The target is a DUF7229 domain-containing protein from Mycobacteriaceae.

Target sequence: MSTNLITQITGLEPTYSVREAAVLLGRSYSWLDQRLRHGEFVQVDGTILQPLRSPGRYRYLTFRMVIDIAACCYRRRWYSFDQLNSVFHVLAVAAYRDAGDHGTPARDLLKQLSSRMAAIGCEDALSTAPPTVRK

Starting nanobody, numbered sequentially along the chain: QVQLQESGGGLVQAGGSLRLSCTYSGQIFFPLLSGWFRQAPGKERETVATIWGGDGTTQYADAVKGRFTISRDNAKDTVYLEMNSLKPEDTAVYYCASLDFLRGGPLSRNWGQGTQVTVSS

The two are predicted to dock like this:
Amino acid sequence: MSTNLITQITGLEPTYSVREAAVLLGRSYSWLDQRLRHGEFVQVDGTILQPLRSPGRYRYLTFRMVIDIAACCYRRRWYSFDQLNSVFHVLAVAAYRDAGDHGTPARDLLKQLSSRMAAIGCEDALSTAPPTVRK
Amino acid sequence: QVQLQESGGGLVQAGGSLRLSCTYSGQIFFPLLSGWFRQAPGKERETVATIWGGDGTTQYADAVKGRFTISRDNAKDTVYLEMNSLKPEDTAVYYCASLDFLRGGPLSRNWGQGTQVTVSS
């Protein structure tokens, strides 16, 4: 059972175990664990992203941290554009599912996701052929 | 399902202005990303402008920077494209598109059917 139970009860920002975060990111636990331990997620301000620790010594990541990891994976070319889009969709569903409620907390998470994806330049998520004129 | 309906297209002389509107029919929980695209005869469709739902960040094609403005009115579920200083090369069918989180959870990508903009010399 994950740290998200506490967050769901309190209405604060969702958190994820390293295993849960790996699923959201489309990666194995070992892939994410190794990169967290080796400080491979350098943030824009130059700091190294480090997971939080619970009193039971389990590591966990906030929703914002998972977004920041996804952004780093794209900057490092560990994600293709298609992989980033797939993670973007998963994170949007997670924001709605894991928020304390489906009002302001869910909207705030979606705002954070949208703002980070805008900074990356992921507007191509809209690129599809228009429907036929018969519609 | 969400449907998008464009309006505001038409015929205008070079140097003129038009305002395109794109209105949603459906229950939007959060508008993640909206945009305007255009396709001229014989050309591939191109992105004109986009606007993000989170912080309202906009992006524009180089050809329209300084002349076009994209905006969104969340109370009206409407995205606008204000087009000023229009040129004949702006002649195209204009399409709106959106990526939205719908009420009840599904993430939905939607396109309008297009509105013709014709700029005469």

Every structure and every effect on binding described here is computed, not measured.

## Mutant 1: F29H

The starting nanobody is the first baseline. Its Phe29, in CDR1, rests against the target's Tyr96, His102, Ala106, Arg107 and Leu110, with a backbone hydrogen bond to Arg107. F29H is predicted to bind worse. No reliable pose emerges, but histidine may be too polar for this largely hydrophobic patch.

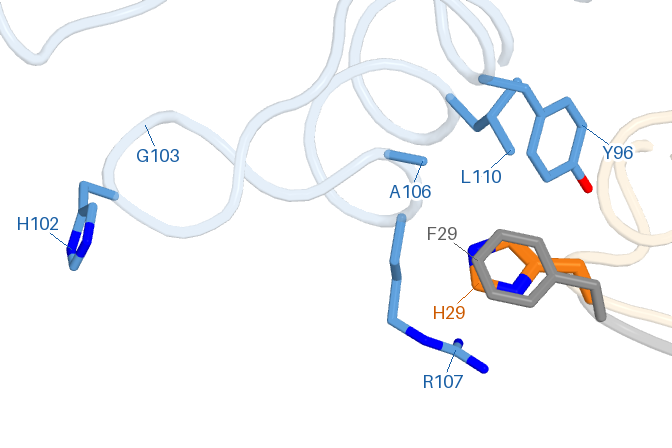
F29H, with the old side chain gray, the new one orange, and target residues including Tyr96, Arg107 and Leu110 blue. In every panel, a dashed line is a polar contact in that particular model; the text goes by what most predictions agree on, which may be fewer bonds.

## Mutant 2: F29E

F29E puts an acid in place of the same ring, beside the target's Arg107. It comes out behind in the prediction, and its placement is uncertain. Any attraction to the arginine probably fails to repay the lost nonpolar packing.

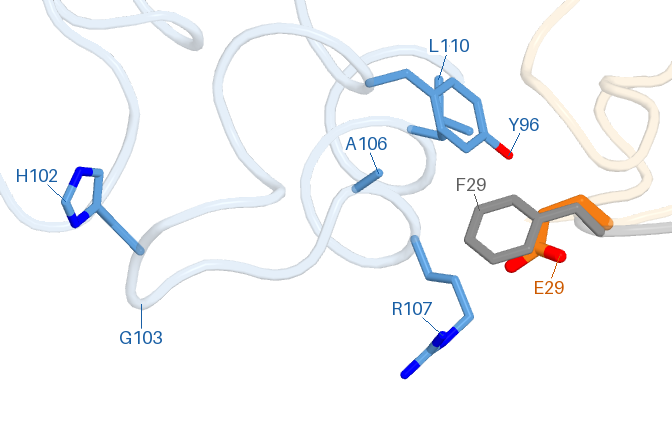
F29E among the target's Tyr96, His102, Arg107 and Leu110.

## Mutant 3: F29L/L32F/D100V

These edits make Phe29 aliphatic, enlarge Leu32, which touches the target's Ser114, and replace Asp100, a CDR3 residue with no lasting target contact. The predicted effect is negative. With three changes and no dependable pose, the cause stays open.

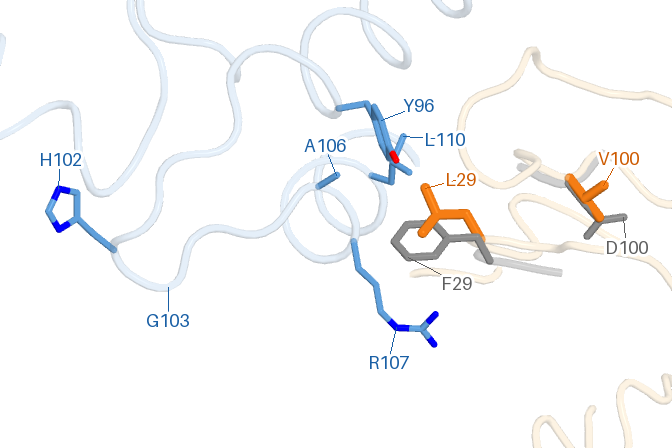
F29L and D100V, shown with the target's Tyr96, Arg107 and Leu110.

## Mutant 4: F29Y/S34N/T50S

Phe29 gains a hydroxyl, alongside edits to Ser34, which grazes the target's Leu126, and CDR2's Thr50, which lies against the target's Glu123. The mutant is predicted to bind more weakly and cannot be placed reliably. Each replacement of Phe29 has accompanied a loss, suggesting that phenylalanine suits this spot, though the other edits may contribute.

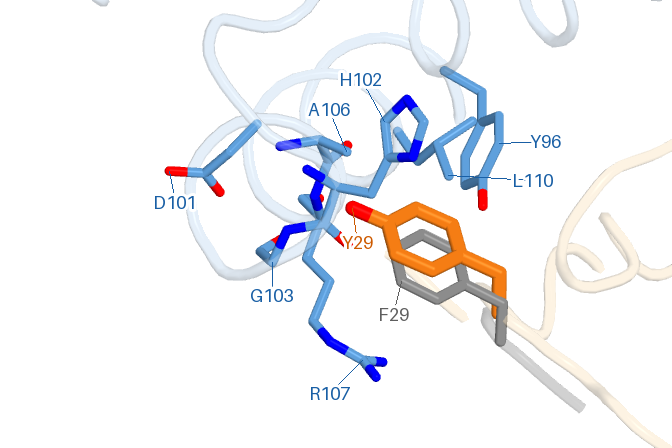
F29Y laid onto the baseline pose, near the target's Tyr96, His102 and Arg107.

## Mutant 5: P106R

Pro106, in CDR3, has no steady partner on the target. P106R comes out ahead in the prediction and becomes the baseline. The arginine finds no steady partner either, so contacts do not explain the gain. Removing proline's backbone constraint may help the loop settle.

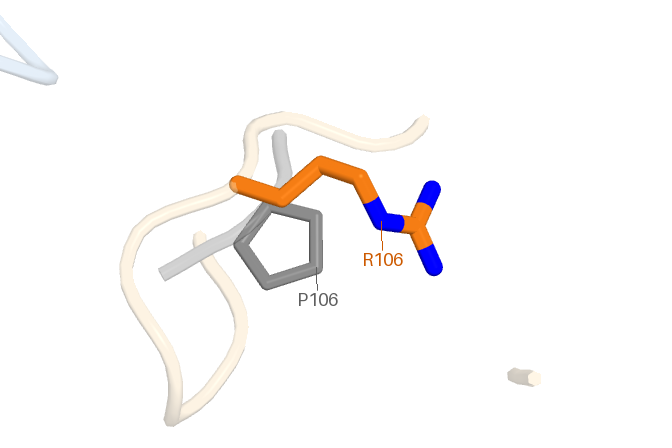
P106R, with no target residue close enough to be drawn.

## Mutant 6: R109D

R109D reverses the charge of a CDR3 residue that hydrogen-bonds to the backbone of the target's Ala125. It is predicted to bind far worse, with no trustworthy pose. A likely reason is that aspartate's side chain cannot donate a hydrogen bond to a backbone carbonyl.

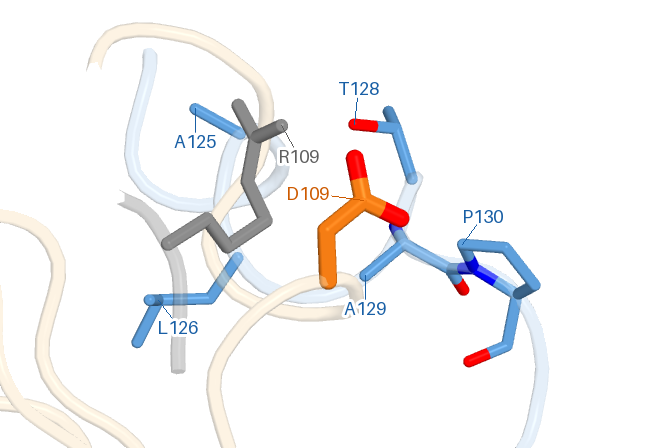
R109D laid onto the baseline pose, beside the target's Ala125, Leu126 and Thr128.

## Mutant 7: L99F

Leu99, in CDR3, only brushes the target's Leu126, and L99F enlarges it. The predicted effect is strongly negative. The pose is uncertain, but a rigid ring may not fit where leucine does: light contact need not mean spare room.

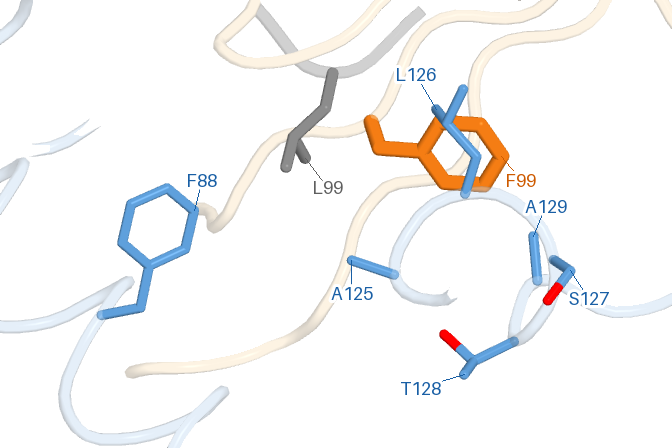
L99F laid onto the baseline pose, near the target's Phe88 and Leu126.

## Mutant 8: W52L/G54P/F101L

In CDR2, Trp52 covers the target's Met117, Ala118, Cys122 and Glu123, while Gly54 makes a backbone hydrogen bond to the target's Ser114. CDR3's Phe101 meets the target's Ala92, Val93, Tyr96 and Leu110. With all three replaced, the mutant falls far behind in the prediction and has no convincing pose. Losing two aromatic surfaces could be responsible, as could proline's restricted backbone.

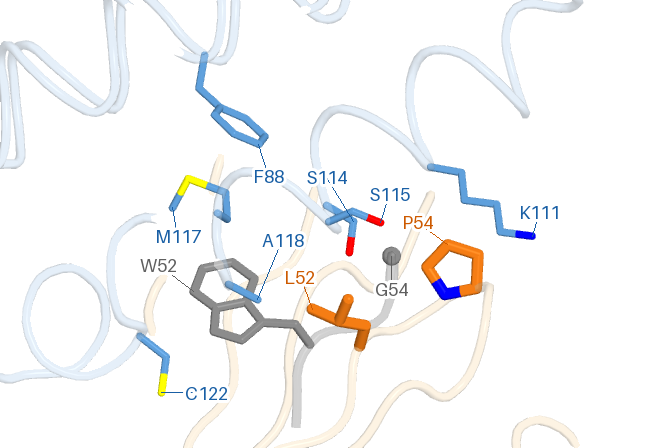
W52L and G54P, with the target's Ser114, Met117, Ala118 and Cys122.

## Mutant 9: G53S/G104S/R109Q

The binder's Gly53 and Gly104 lightly touch the target's Ser114 and Tyr96, respectively, and its Arg109 bonds to the target's Ala125 backbone. Predicted binding is about unchanged by these edits, so the baseline stays. Ser53 makes a backbone hydrogen bond to Ser114, Ser104 has no stable contact, and Gln109 lies against the target's Leu126 and bonds to its backbone. Unlike aspartate, glutamine is a donor, which may matter more here than positive charge.

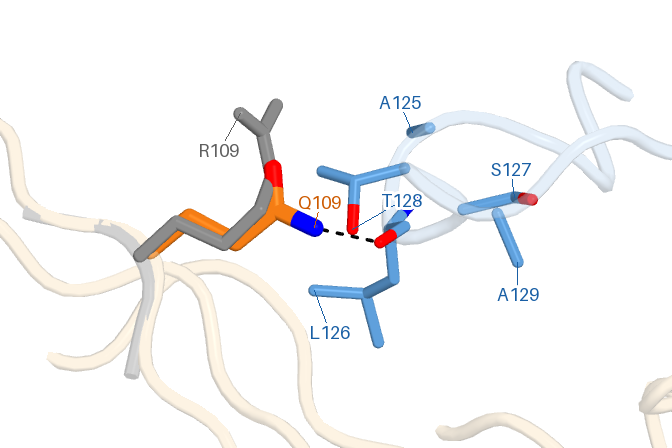
R109Q beside the target's Ala125, Leu126 and Thr128.

## Mutant 10: G54L

G54L adds a branched, hydrophobic side chain where the binder's backbone bonds to the target's Ser114. The mutant is predicted to bind much more weakly. No pose is reliable, but leucine may be a poor match for this polar stretch of helix.

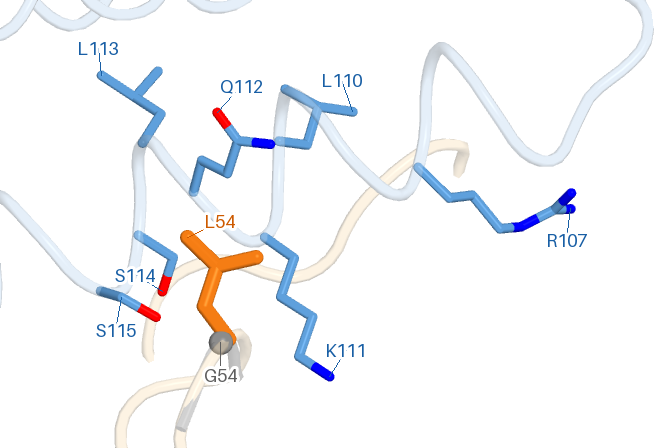
G54L laid onto the baseline pose, near the target's Lys111, Ser114 and Ser115.

## Mutant 11: Q59R

Gln59, in CDR2, rests against the target's Glu123. Q59R is predicted to bind more tightly and is carried forward. Arg59 keeps that contact, adds a salt bridge with Glu123 and hydrogen-bonds to the backbone of the target's Ala118. Giving a nearby acid a positive partner probably accounts for the gain.

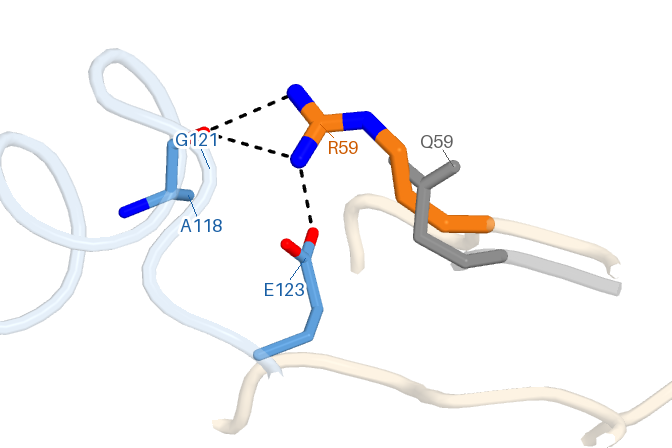
Q59R with the target's Ala118, Gly121 and Glu123.

## Mutant 12: G54D/G104S/G105Y

Three binder glycines gain side chains. Gly54 bonds to the target's Ser114, Gly104 skims the target's Tyr96, and Gly105 skims both that tyrosine and the target's Val93. The predicted effect is strongly positive, and this mutant becomes the baseline.

Asp54 keeps the backbone bond and adds contact with the target's Ser115, while Ser104 only grazes the target's His89. Tyr105 lies against the target's Ala92 and Tyr96 and makes a backbone hydrogen bond to His89. Elsewhere, the binder's Leu32 gains the target's Leu113, its Leu99 gains Phe81 and Leu126, and its Phe29 loses Tyr96, His102 and Ala106. The new ring plausibly helps, but no edit is tested alone.

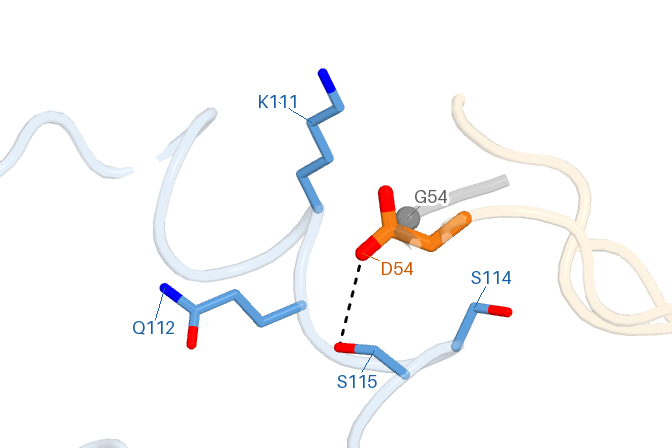
G54D beside the target's Lys111, Ser114 and Ser115.

## Mutant 13: D55S/Y105G/R106P

D55S changes a CDR2 residue in faint contact with the target's Ser115. The other edits revert Tyr105, which meets the target's His89, Ala92 and Tyr96, and Arg106, which now also touches His89. The mutant is predicted to bind far worse and lacks a credible pose. This fits a useful role for the two CDR3 residues, although D55S may share the blame.

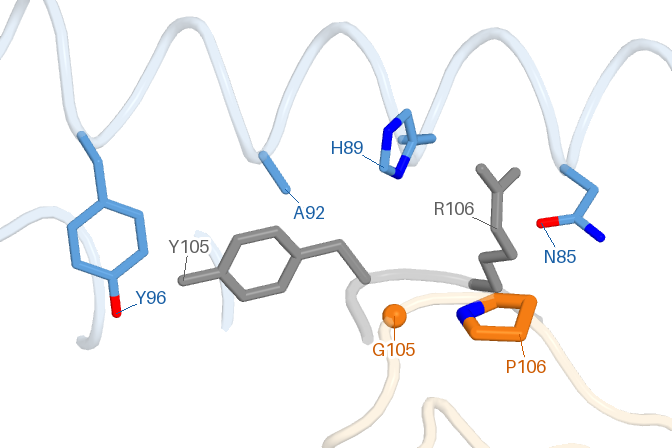
Y105G and R106P laid onto the baseline pose, near the target's His89, Ala92 and Tyr96.

## Mutant 14: L107S

CDR3's Leu107 now nestles among the target's Phe81, Leu84, Asn85 and Phe88, with a backbone hydrogen bond to Asn85. L107S comes out far behind in the prediction. Its pose is unresolved, but a small, polar serine would probably leave this hydrophobic patch unfilled.

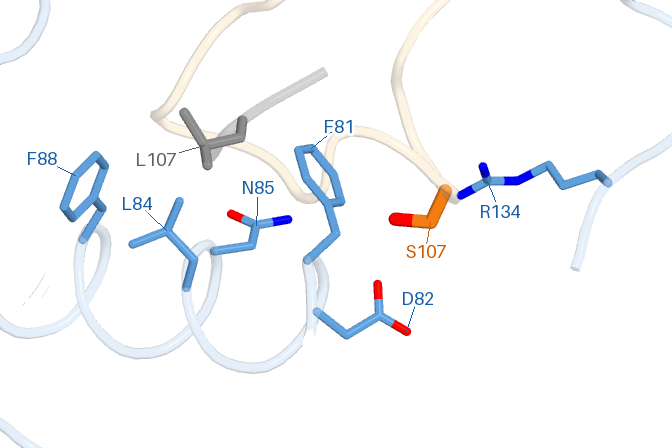
L107S laid onto the baseline pose, among the target's Phe81, Leu84, Asn85 and Phe88.

## Mutant 15: S98I/F101T/L107Q

Leu107 changes again, with two other CDR3 residues: Ser98, which scarcely reaches the target's Leu126, and Phe101, now against the target's Phe88, Ala92 and Leu113. The predicted effect is large and negative, and no firm pose results. Making two hydrophobic contact residues polar is a likely cause, though the edits cannot be separated.

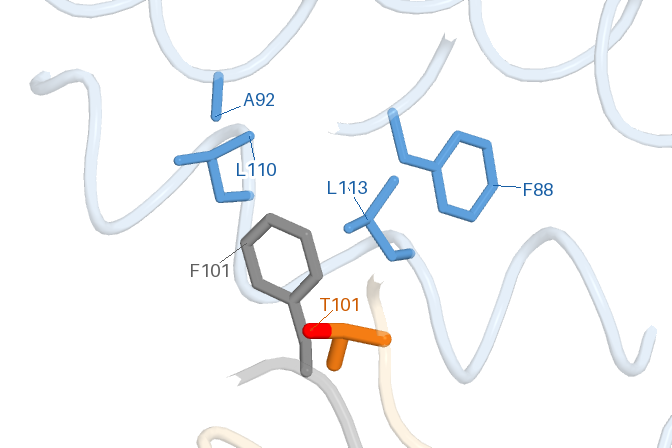
F101T laid onto the baseline pose, near the target's Phe88, Ala92 and Leu113.

## Mutant 16: L32F/D54L/L107Y

The binder's Leu32 touches the target's Leu113 and Ser114, its Asp54 meets Ser114 and Ser115, and its Leu107 fills the patch around Phe81. With these three replaced, the mutant is predicted to bind much more weakly.

Phe32 spreads over the target's Leu110, Leu113, Ser114 and Met117. Leu54 moves to the target's Lys111, and Tyr107 to the target's His89 and Ala92. Some contacts appear elsewhere, but binder positions 32, 53 and 54 all lose their backbone bonds to Ser114. The new contacts apparently do not make up for those displaced.

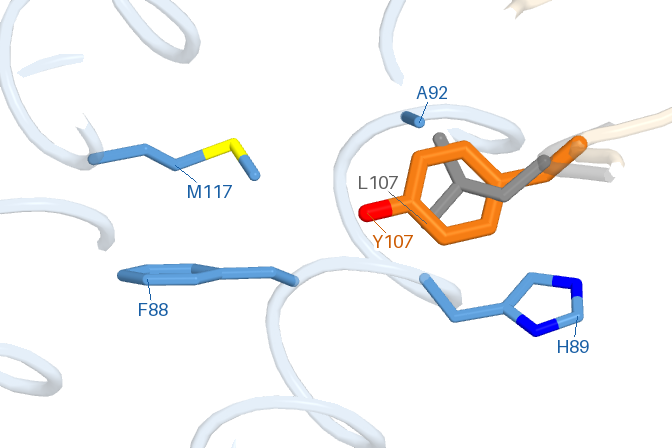
L107Y with the old binder laid onto the new pose, near the target's Phe88, His89 and Ala92.

## Mutant 17: L107Y

Here L107Y alone replaces the leucine lying against the target's Phe81, Leu84, Asn85 and Phe88. It is predicted to bind far worse. Tyr107 keeps the Asn85 bond and Phe88 contact but leaves Phe81 and Leu84, reaching the target's Leu113 and Met117 and hydrogen-bonding to Ser114. The pose shifts, and the binder's Phe29 and Phe30 lose their packing against the target's Arg107. Tyrosine seems too large for the leucine's place.

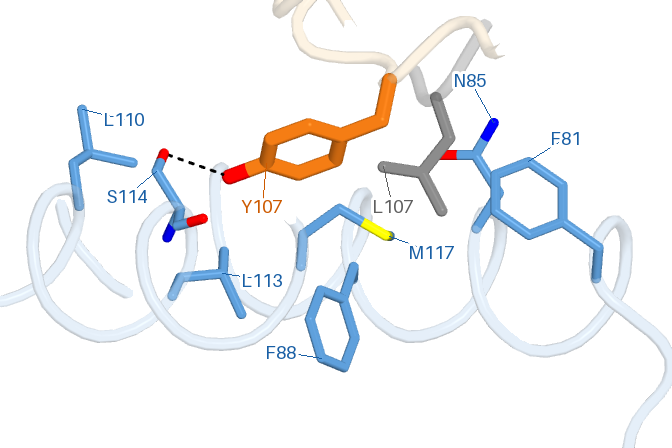
L107Y with the target's Phe81, Asn85, Phe88, Ser114 and Met117.

## Mutant 18: L32Y

Leu32 sits against the target's Leu113 and Ser114, with a backbone hydrogen bond to the latter. L32Y comes out far behind in the prediction. Tyr32 keeps those contacts and adds a bond to the target's Leu110 backbone. However, the binder's Gly53 and Asp54 lose their bonds to Ser114, and its Phe101 leaves the target's Phe88. The larger ring may push neighboring loops out of position.

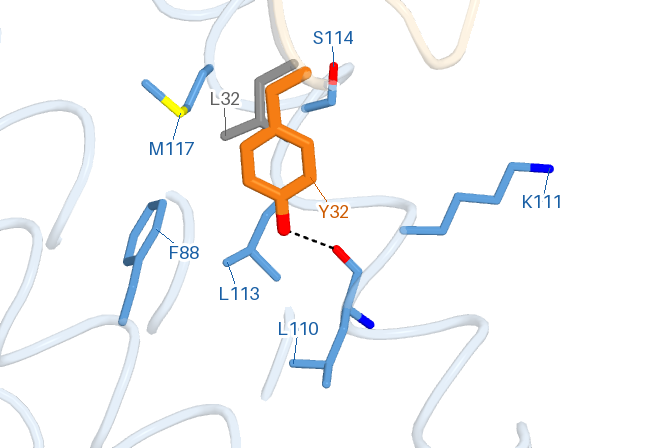
L32Y with the target's Leu110, Leu113 and Ser114.

## What this target wants

The best design carries G54D/Q59R/G104S/G105Y/P106R. It is predicted to bind far better than the starting nanobody, and its interface is modelled with confidence.

Final sequence: QVQLQESGGGLVQAGGSLRLSCTYSGQIFFPLLSGWFRQAPGKERETVATIWGDDGTTRYADAVKGRFTISRDNAKDTVYLEMNSLKPEDTAVYYCASLDFLRSYRLSRNWGQGTQVTVSS

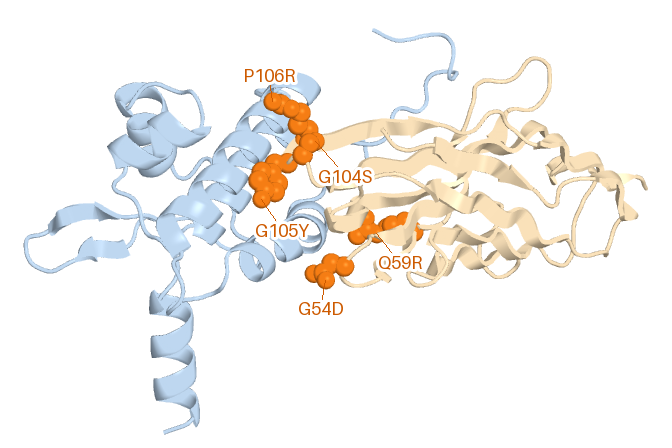
The final complex, with the target pale blue, the binder pale orange and the side chains that differ from the start as orange spheres.

The predictions favor hydrophobic side chains of the right size along the target's helices. Binder Leu107 fits against target Phe81, Leu84 and Phe88, with binder Leu99 bridging target Phe81 and Leu126. Aromatic residues at binder positions 29, 30, 52, 101 and 105 cover further helical surface, although position 30 is untested and the last three are only edited in combinations.

Around this packing, the predictions favor specific polar partners: binder Arg59 for target Glu123, a hydrogen-bond donor at position 109 for the target's loop backbone, and backbone bonds from positions 32, 53 and 54 to target Ser114. Position 54 accommodates glycine or aspartate, and arginine is preferred to proline at 106.

They argue against aromatic rings in place of the binder's Leu32, Leu99 or Leu107, polar residues at 107, leucine at 54, aspartate at 109 and replacing Phe29. A new contact appears to help only if it does not cost more important ones elsewhere.